User: What chemical problem does this site on the VapC family toxin from Plasticicumulans sp., part of a type II toxin-antitoxin system, pose for a 63-residue minibinder?

Target: MIVVDAGALAAVLFLEAGYEPTLARIGEAPLCAPTLLPYELTNIRIVKERRQPSLAAALALQFDAFLRLDIDYVTPFQPEVAALARRYAVTAYDAAYLWLALTRSLPLVTIDSRLHTAWQQATAPHPS

Starting binder: MSEDEKLKEIEELEKEFHKKQVEKLKEIMKKNDDFVEFIEEWGKEMKKLKKDHAEKVKEVLKK

Computed backbone of the complex, before any changes:
């Protein structure tokens, strides 16, 4: 099982440039995400549609593929999300993904450099 | 061919490209229940559609 963020899933779903490595990281793994994910995916679709209205029909069909995914959604525990956001200087939205990955000891698949750095810092071994 | 005539032809090619994209996407979605297989097949098809479209646009611009 892996935690996937909205940017990584959108890159694959909408065939964004360079999506192939992200698809390989997702593989056939069961997916886990905060309850926030569908709202973020919906917003990404709407932003793409506004930029290029001629893609609306294709975007809707690609979004249907997302709706078919059997994602394990988890409600984040807000006090811990807030603590992580402060500690790693990320948004509460990013911290929800970090929280889920840490709480369940799951890999985090993201293409966001800030969230990736926070994940590395939070999981780095401590010699002492 | 005038620049206005080239632009109109390119516009028709864009409409045809988007129509083909939707038709192929529906076909591939019906064919594939697995998400990874769907994305892999759709990715291959979309590359082919883009290449074919770019070639058609290039021919119009040469006129």
């Amino acid at each position: 099982m892996i935690v996937v963020d909205a940017g990584a899933l959108a890159a694959v779903l909408f065939l964004e440039a360079g999506y192939e490595p992200t698809l390989a990281r997702i593989g056939e793994a069961p997916l886990c995400a905060p309850t926030l994910l569908p709202y973020e995916l919906t917003n990404i679709r709407i932003v793409k549609e506004r930029r290029q209205p001629s893609l609306a029909a294709a975007l809707a069909l690609q979004f249907d593929a997302f709706l078919r995914l059997d994602i394990d959604y988890v409600t984040p525990f807000q006090p811990e999300v807030a603590a992580l956001a402060r500690r790693y200087a990320v948004t509460a939205y990013d911290a929800a993904y970090l929280w889920l990955a840490l709480t369940r000891s799951l890999p985090l698949v993201t293409i966001d450099s800030r969230l990736h750095t926070a994940w590395q810092q939070a999981t780095a071994p401590h010699p002492s | 061919m005038s620049e206005d005539e080239k632009l109109k032809e390119i516009e028709e090619l864009e409409k045809e490209f988007h129509k083909k994209q939707v038709e192929k996407l529906k076909e591939i979605m019906k064919k594939n229940d697995d998400f990874v297989e769907f994305i892999e097949e759709w990715g291959k098809e979309m590359k082919k559609l883009k290449k074919d479209h770019a070639e058609k646009v290039k021919e119009v611009l040469k006129k």

Expert: The site is mostly helical, with leucines and alanines among polar and charged residues. A binder has to cover nonpolar surface while leaving polar groups with water or a partner. All structures and binding effects here are computed predictions rather than laboratory measurements. Each trial mutates the template, meaning the best design so far, and is compared with it.

User: What do K26I and E40W do?

Expert: Predicted affinity stays about the same. In binder helix 1, I26 meets target L61 just as the lysine does. In helix 2, E40 only grazes target L23, whereas W40 lies against target E20 and L23. The added contact brings no evident net gain, and the starting design remains the template.

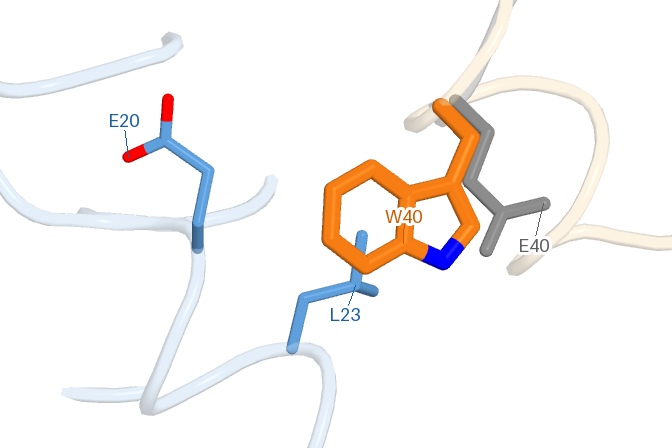
E40W is shown with the old side chain in gray, the new one in orange, and target E20 and L23 in blue. Throughout, dashed lines are the polar contacts of just the one model drawn; a bond that most other predictions lack is treated as absent in the text.

User: How about M29I with F35L?

Expert: This pair is predicted to diminish binding greatly. Binder position 29, in helix 1, keeps its contact with target L61. In helix 2, F35 reaches target V12, L13 and L69, but L35 retains only L69. Losing the broad ring probably leaves a nonpolar patch poorly covered, though the trial does not separate the mutations. Binder V36 picks up target G27, and the template stays.

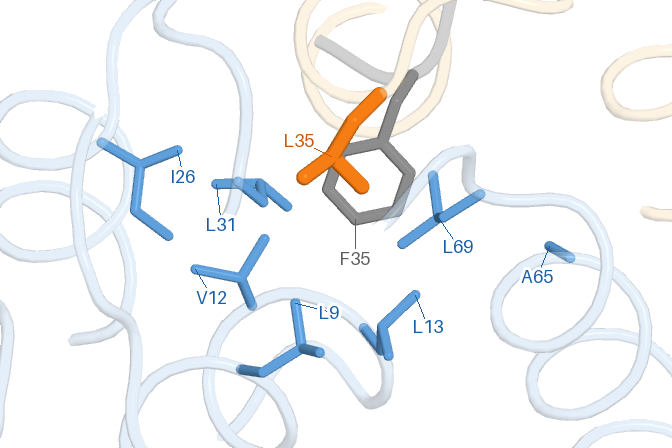
F35L is shown among target L9, V12, L13, I26, L31, A65 and L69.

User: And K15V with M29L?

Expert: Predicted affinity increases. Both lie in binder helix 1, where neither lysine nor valine at 15 makes a steady target contact. M29 touches target L61, while L29 also reaches A65 and R68 and forms a backbone hydrogen bond with R68. Binder F35 gains target A65 too. Leucine's shape may seat this region better, although a contribution from K15V cannot be excluded. Both mutations enter the template.

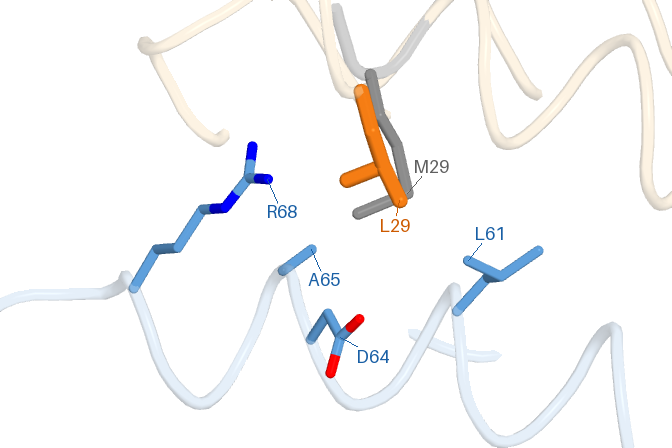
M29L is shown beside target L61, D64, A65 and R68.

User: What happens with D34S?

Expert: It is predicted to be tolerated, with little change in binding. D34, in the loop between the binder's helices, has no lasting target contact. Serine brushes target E28, which binder V36 now meets as well. The position seems peripheral, and the template keeps D34.

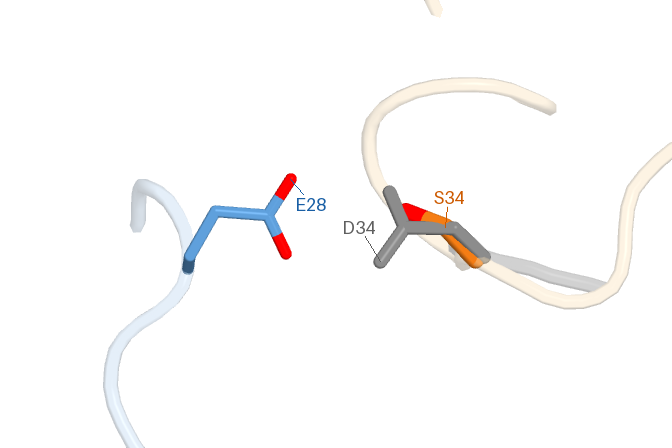
D34S is shown near target E28.

User: What about L25I with F38K?

Expert: The variant is predicted to bind far more weakly. In binder helix 1, I25 keeps leucine's contacts with target A58, L61 and Q62. In helix 2, F38 rests on target A65, but K38 finds no steady partner. Binder W42 gains target Q62 and A65, while binder F35 loses A65 and binder L29 loses its hydrogen bond to target R68. A charge replacing a ring may unsettle the packing, as may isoleucine's different branching. Neither mutation is kept.

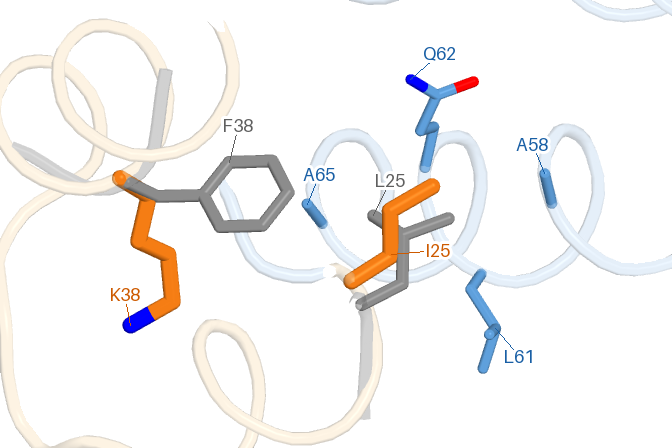
L25I and F38K are shown with target A58, L61, Q62 and A65.

User: How does L25W with F35E fare?

Expert: Predicted affinity decreases sharply. In the template, L25 lies against target A58, L61 and Q62, and F35 against target L9, V12, L13, A65 and L69. The variant has no reliable modelled placement, so its contacts are unknown. Tryptophan may crowd the first patch, and glutamate would be costly to bury in the second. The template stands.

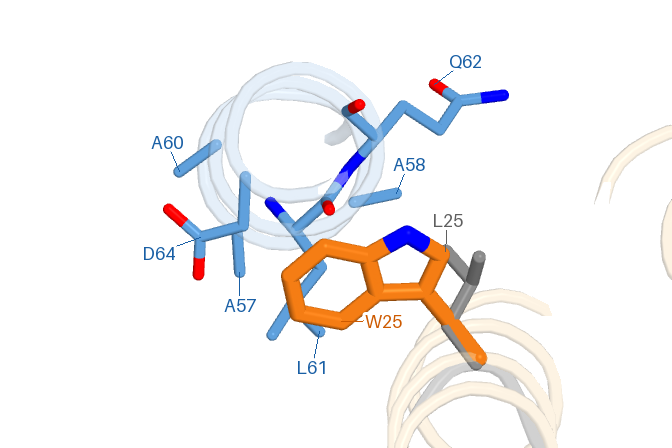
L25W, laid onto the earlier design's pose, is shown with target A57, A58, A60, L61, Q62 and D64.

User: And L25F with G43M?

Expert: Together they are predicted to be very damaging. Binder L25 sits against target A58, L61 and Q62, while G43 in helix 2 only skims target L15 and Y19. With both enlarged, no convincing bound arrangement emerges. Extra bulk at either position could hold the surfaces apart, and neither mutation carries forward.

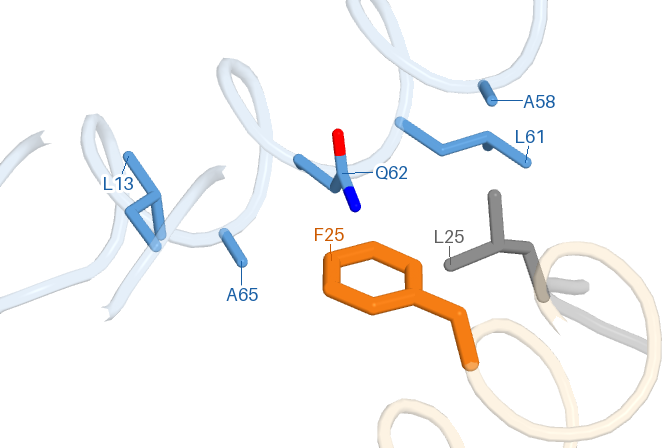
L25F is shown with target L13, A58, L61, Q62 and A65.

User: What does I39V do?

Expert: Predicted binding is essentially unchanged. Both side chains, in binder helix 2, contact target V12, Y19 and L23. Valine is a carbon shorter but still branched and nonpolar, which apparently suffices. The template retains I39.

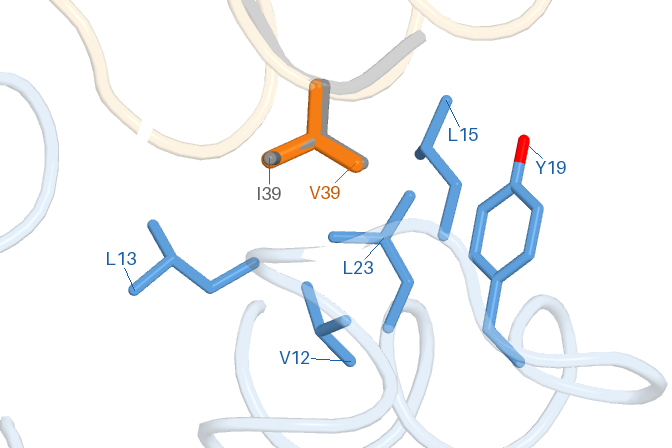
I39V is shown among target V12, L13, L15, Y19 and L23.

User: What about L25K with V36S?

Expert: These are predicted to diminish binding severely. Binder L25 covers target A58, L61 and Q62, and V36 in helix 2 covers target L23, but the variant cannot be placed with confidence. Both mutations put polar groups where nonpolar ones meet the target, so either could be responsible. The template is unchanged.

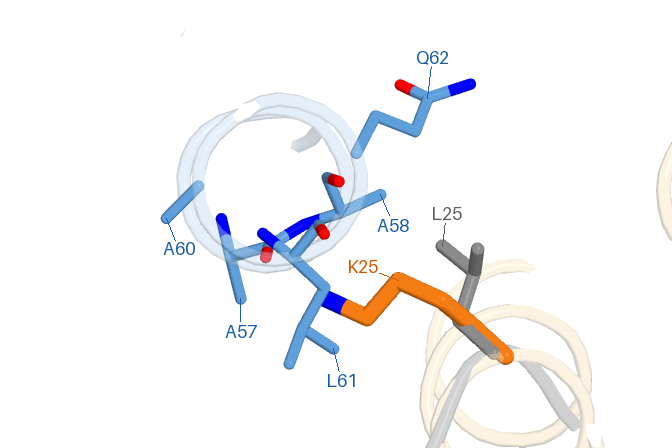
L25K, laid onto the earlier design's pose, is shown with target A57, A58, A60, L61 and Q62.

User: How does F35M fare?

Expert: Predicted affinity decreases greatly. Binder F35 spans target L9, V12, L13, A65 and L69, whereas methionine holds only L69. Elsewhere, binder H18 gains target L55. This single mutation echoes the contacts lost with leucine at 35, suggesting that the patch needs the ring's breadth as well as its nonpolar character. F35 stays.

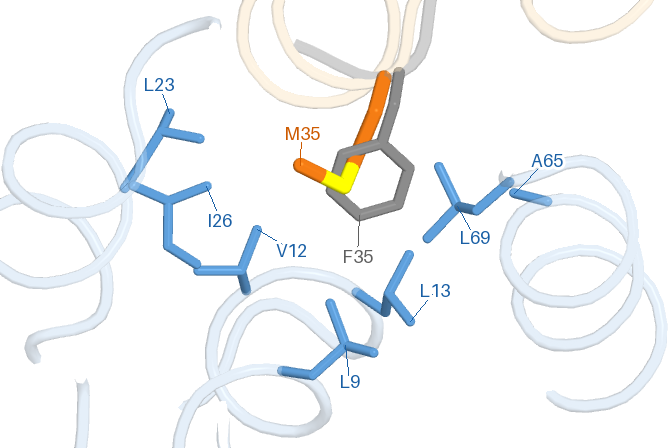
F35M is shown among target L9, V12, L13, L23, I26, A65 and L69.

User: And W42T?

Expert: The mutation is predicted to be tolerated, leaving binding about level. W42 in binder helix 2 leans on target L15, which threonine scarcely reaches. Binder V36 gains target E28, while binder D34 comes close to that same negative charge. These shifts may offset one another, or the ring may simply contribute little. The template keeps W42.

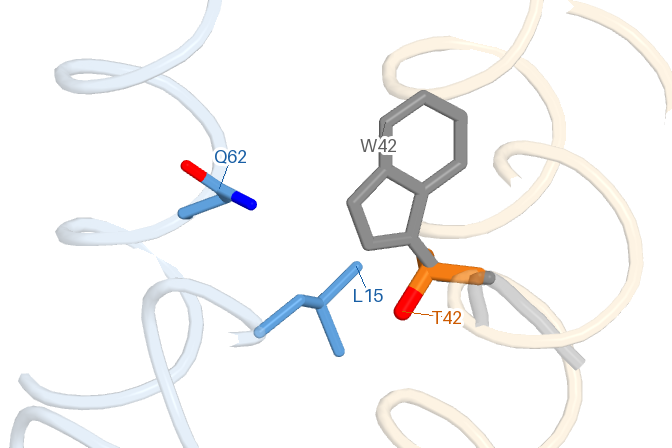
W42T is shown with target L15 and Q62.

User: What happens with V36D?

Expert: The design is predicted to bind much more weakly. Binder V36 contacts target L23, and with aspartate there is no dependable model of the complex. A carboxylate would likely lose water beside that leucine without gaining a partner, and nearby target E28 might repel it. V36 remains.

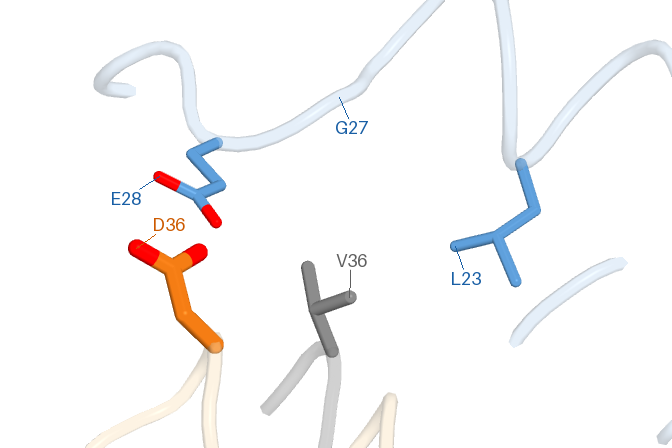
V36D is shown near target L23, G27 and E28.

User: What about V22A?

Expert: It is predicted to boost binding. In the template, V22 of helix 1 touches target A57, while alanine meets both A57 and A58. Binder H18 gains target Q52 and L55, although binder K47 loses its salt bridge to target E20. A smaller side chain plausibly lets the helix settle closer to the target's alanines. V22A joins the template.

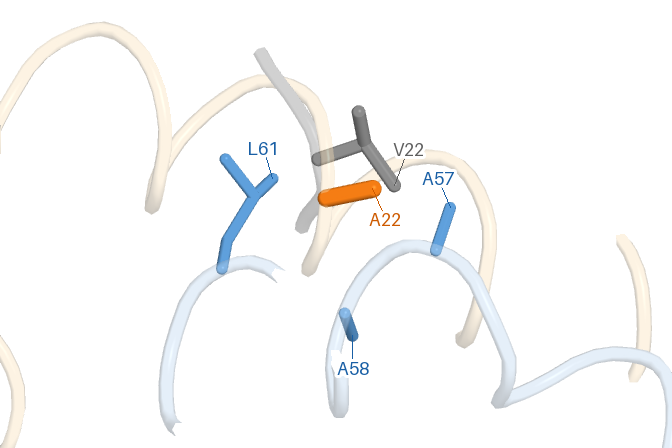
V22A is shown with target A57, A58 and L61.

User: What does Q21K do?

Expert: Predicted affinity decreases steeply. Q21 in binder helix 1 makes only glancing contact with target L55 and A58, yet the lysine variant has no trustworthy placement. Those light contacts do not explain so large an effect. The template keeps Q21.

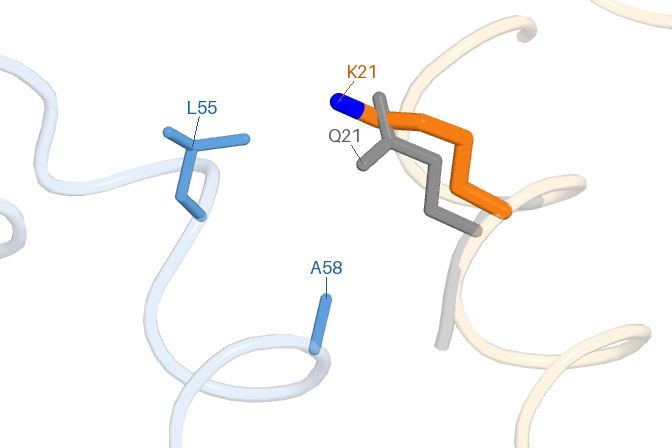
Q21K is shown beside target L55 and A58.

User: And A22D?

Expert: This variant is predicted to bind more weakly. Binder A22 nestles against target A57 and A58, whereas aspartate only grazes them and L61. Binder H18 loses target Q52 and L55, and the salt bridge from binder K47 to target E20 returns. A larger, charged group seems to undo the close fit, and A22 stays.

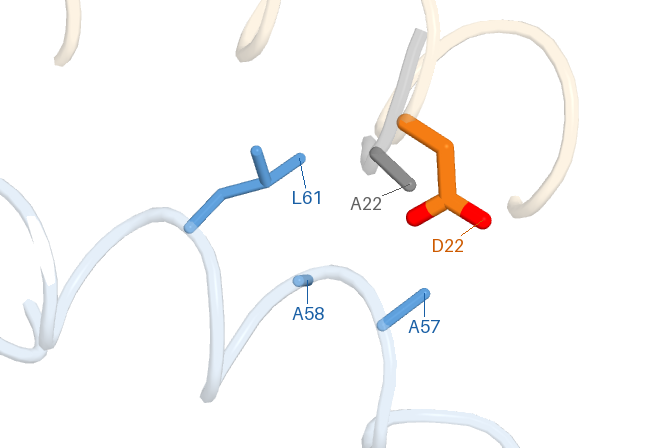
A22D is shown with target A57, A58 and L61.

User: How about N32E?

Expert: Predicted affinity holds about steady. Either residue in this binder loop makes a backbone hydrogen bond with target R68, which may explain why the side chain swap matters little. The template retains N32.

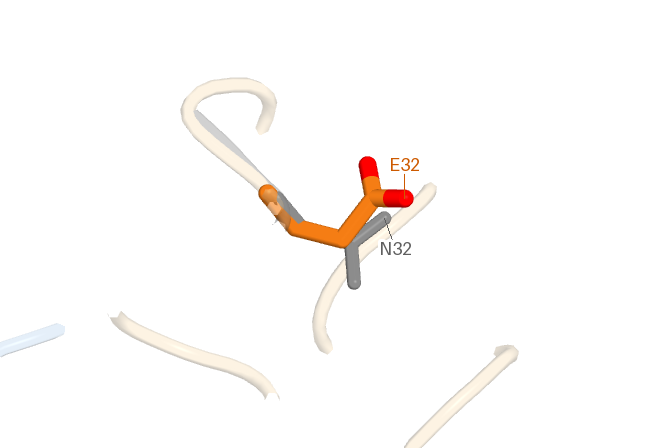
N32E is shown with no target residue close enough to be drawn.

User: Which design is best overall, and what does this target want from a binder?

Expert: The best carries K15V, V22A and M29L. It is predicted to bind more tightly than the start, with a confidently modelled interface.

Final binder: MSEDEKLKEIEELEVEFHKKQAEKLKEILKKNDDFVEFIEEWGKEMKKLKKDHAEKVKEVLKK

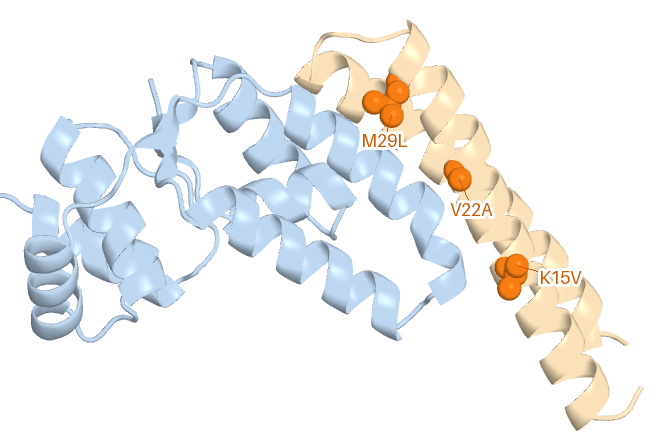
The whole final complex is shown with the target in pale blue, the binder in pale orange and the side chains that differ from the start as orange spheres.

The predictions favor a mostly nonpolar face with side chains sized to each patch. On binder helix 2, that means a broad aromatic ring at 35 for target L9, V12, L13, A65 and L69, valine at 36 for target L23, and isoleucine or valine at 39 for target V12, Y19 and L23. Binder F38 covers target A65, while binder W42 and M46 meet target L15, though threonine is tolerated at 42.

On binder helix 1, they favor a small alanine at 22 against target A57 and A58, and leucines at 25 and 29 around target L61, although the evidence for both leucines comes from paired mutations. Binder H18 hydrogen bonds to target S54, which binder V15 also touches in the final model, and binder L29 and N32 make backbone hydrogen bonds with target R68.

The predictions argue against giving up the ring at binder position 35, placing aspartate at 22 or 36, or putting lysine at 21. Paired trials also caution, less specifically, against bulk or charge at 25, lysine at 38 and bulk at 43.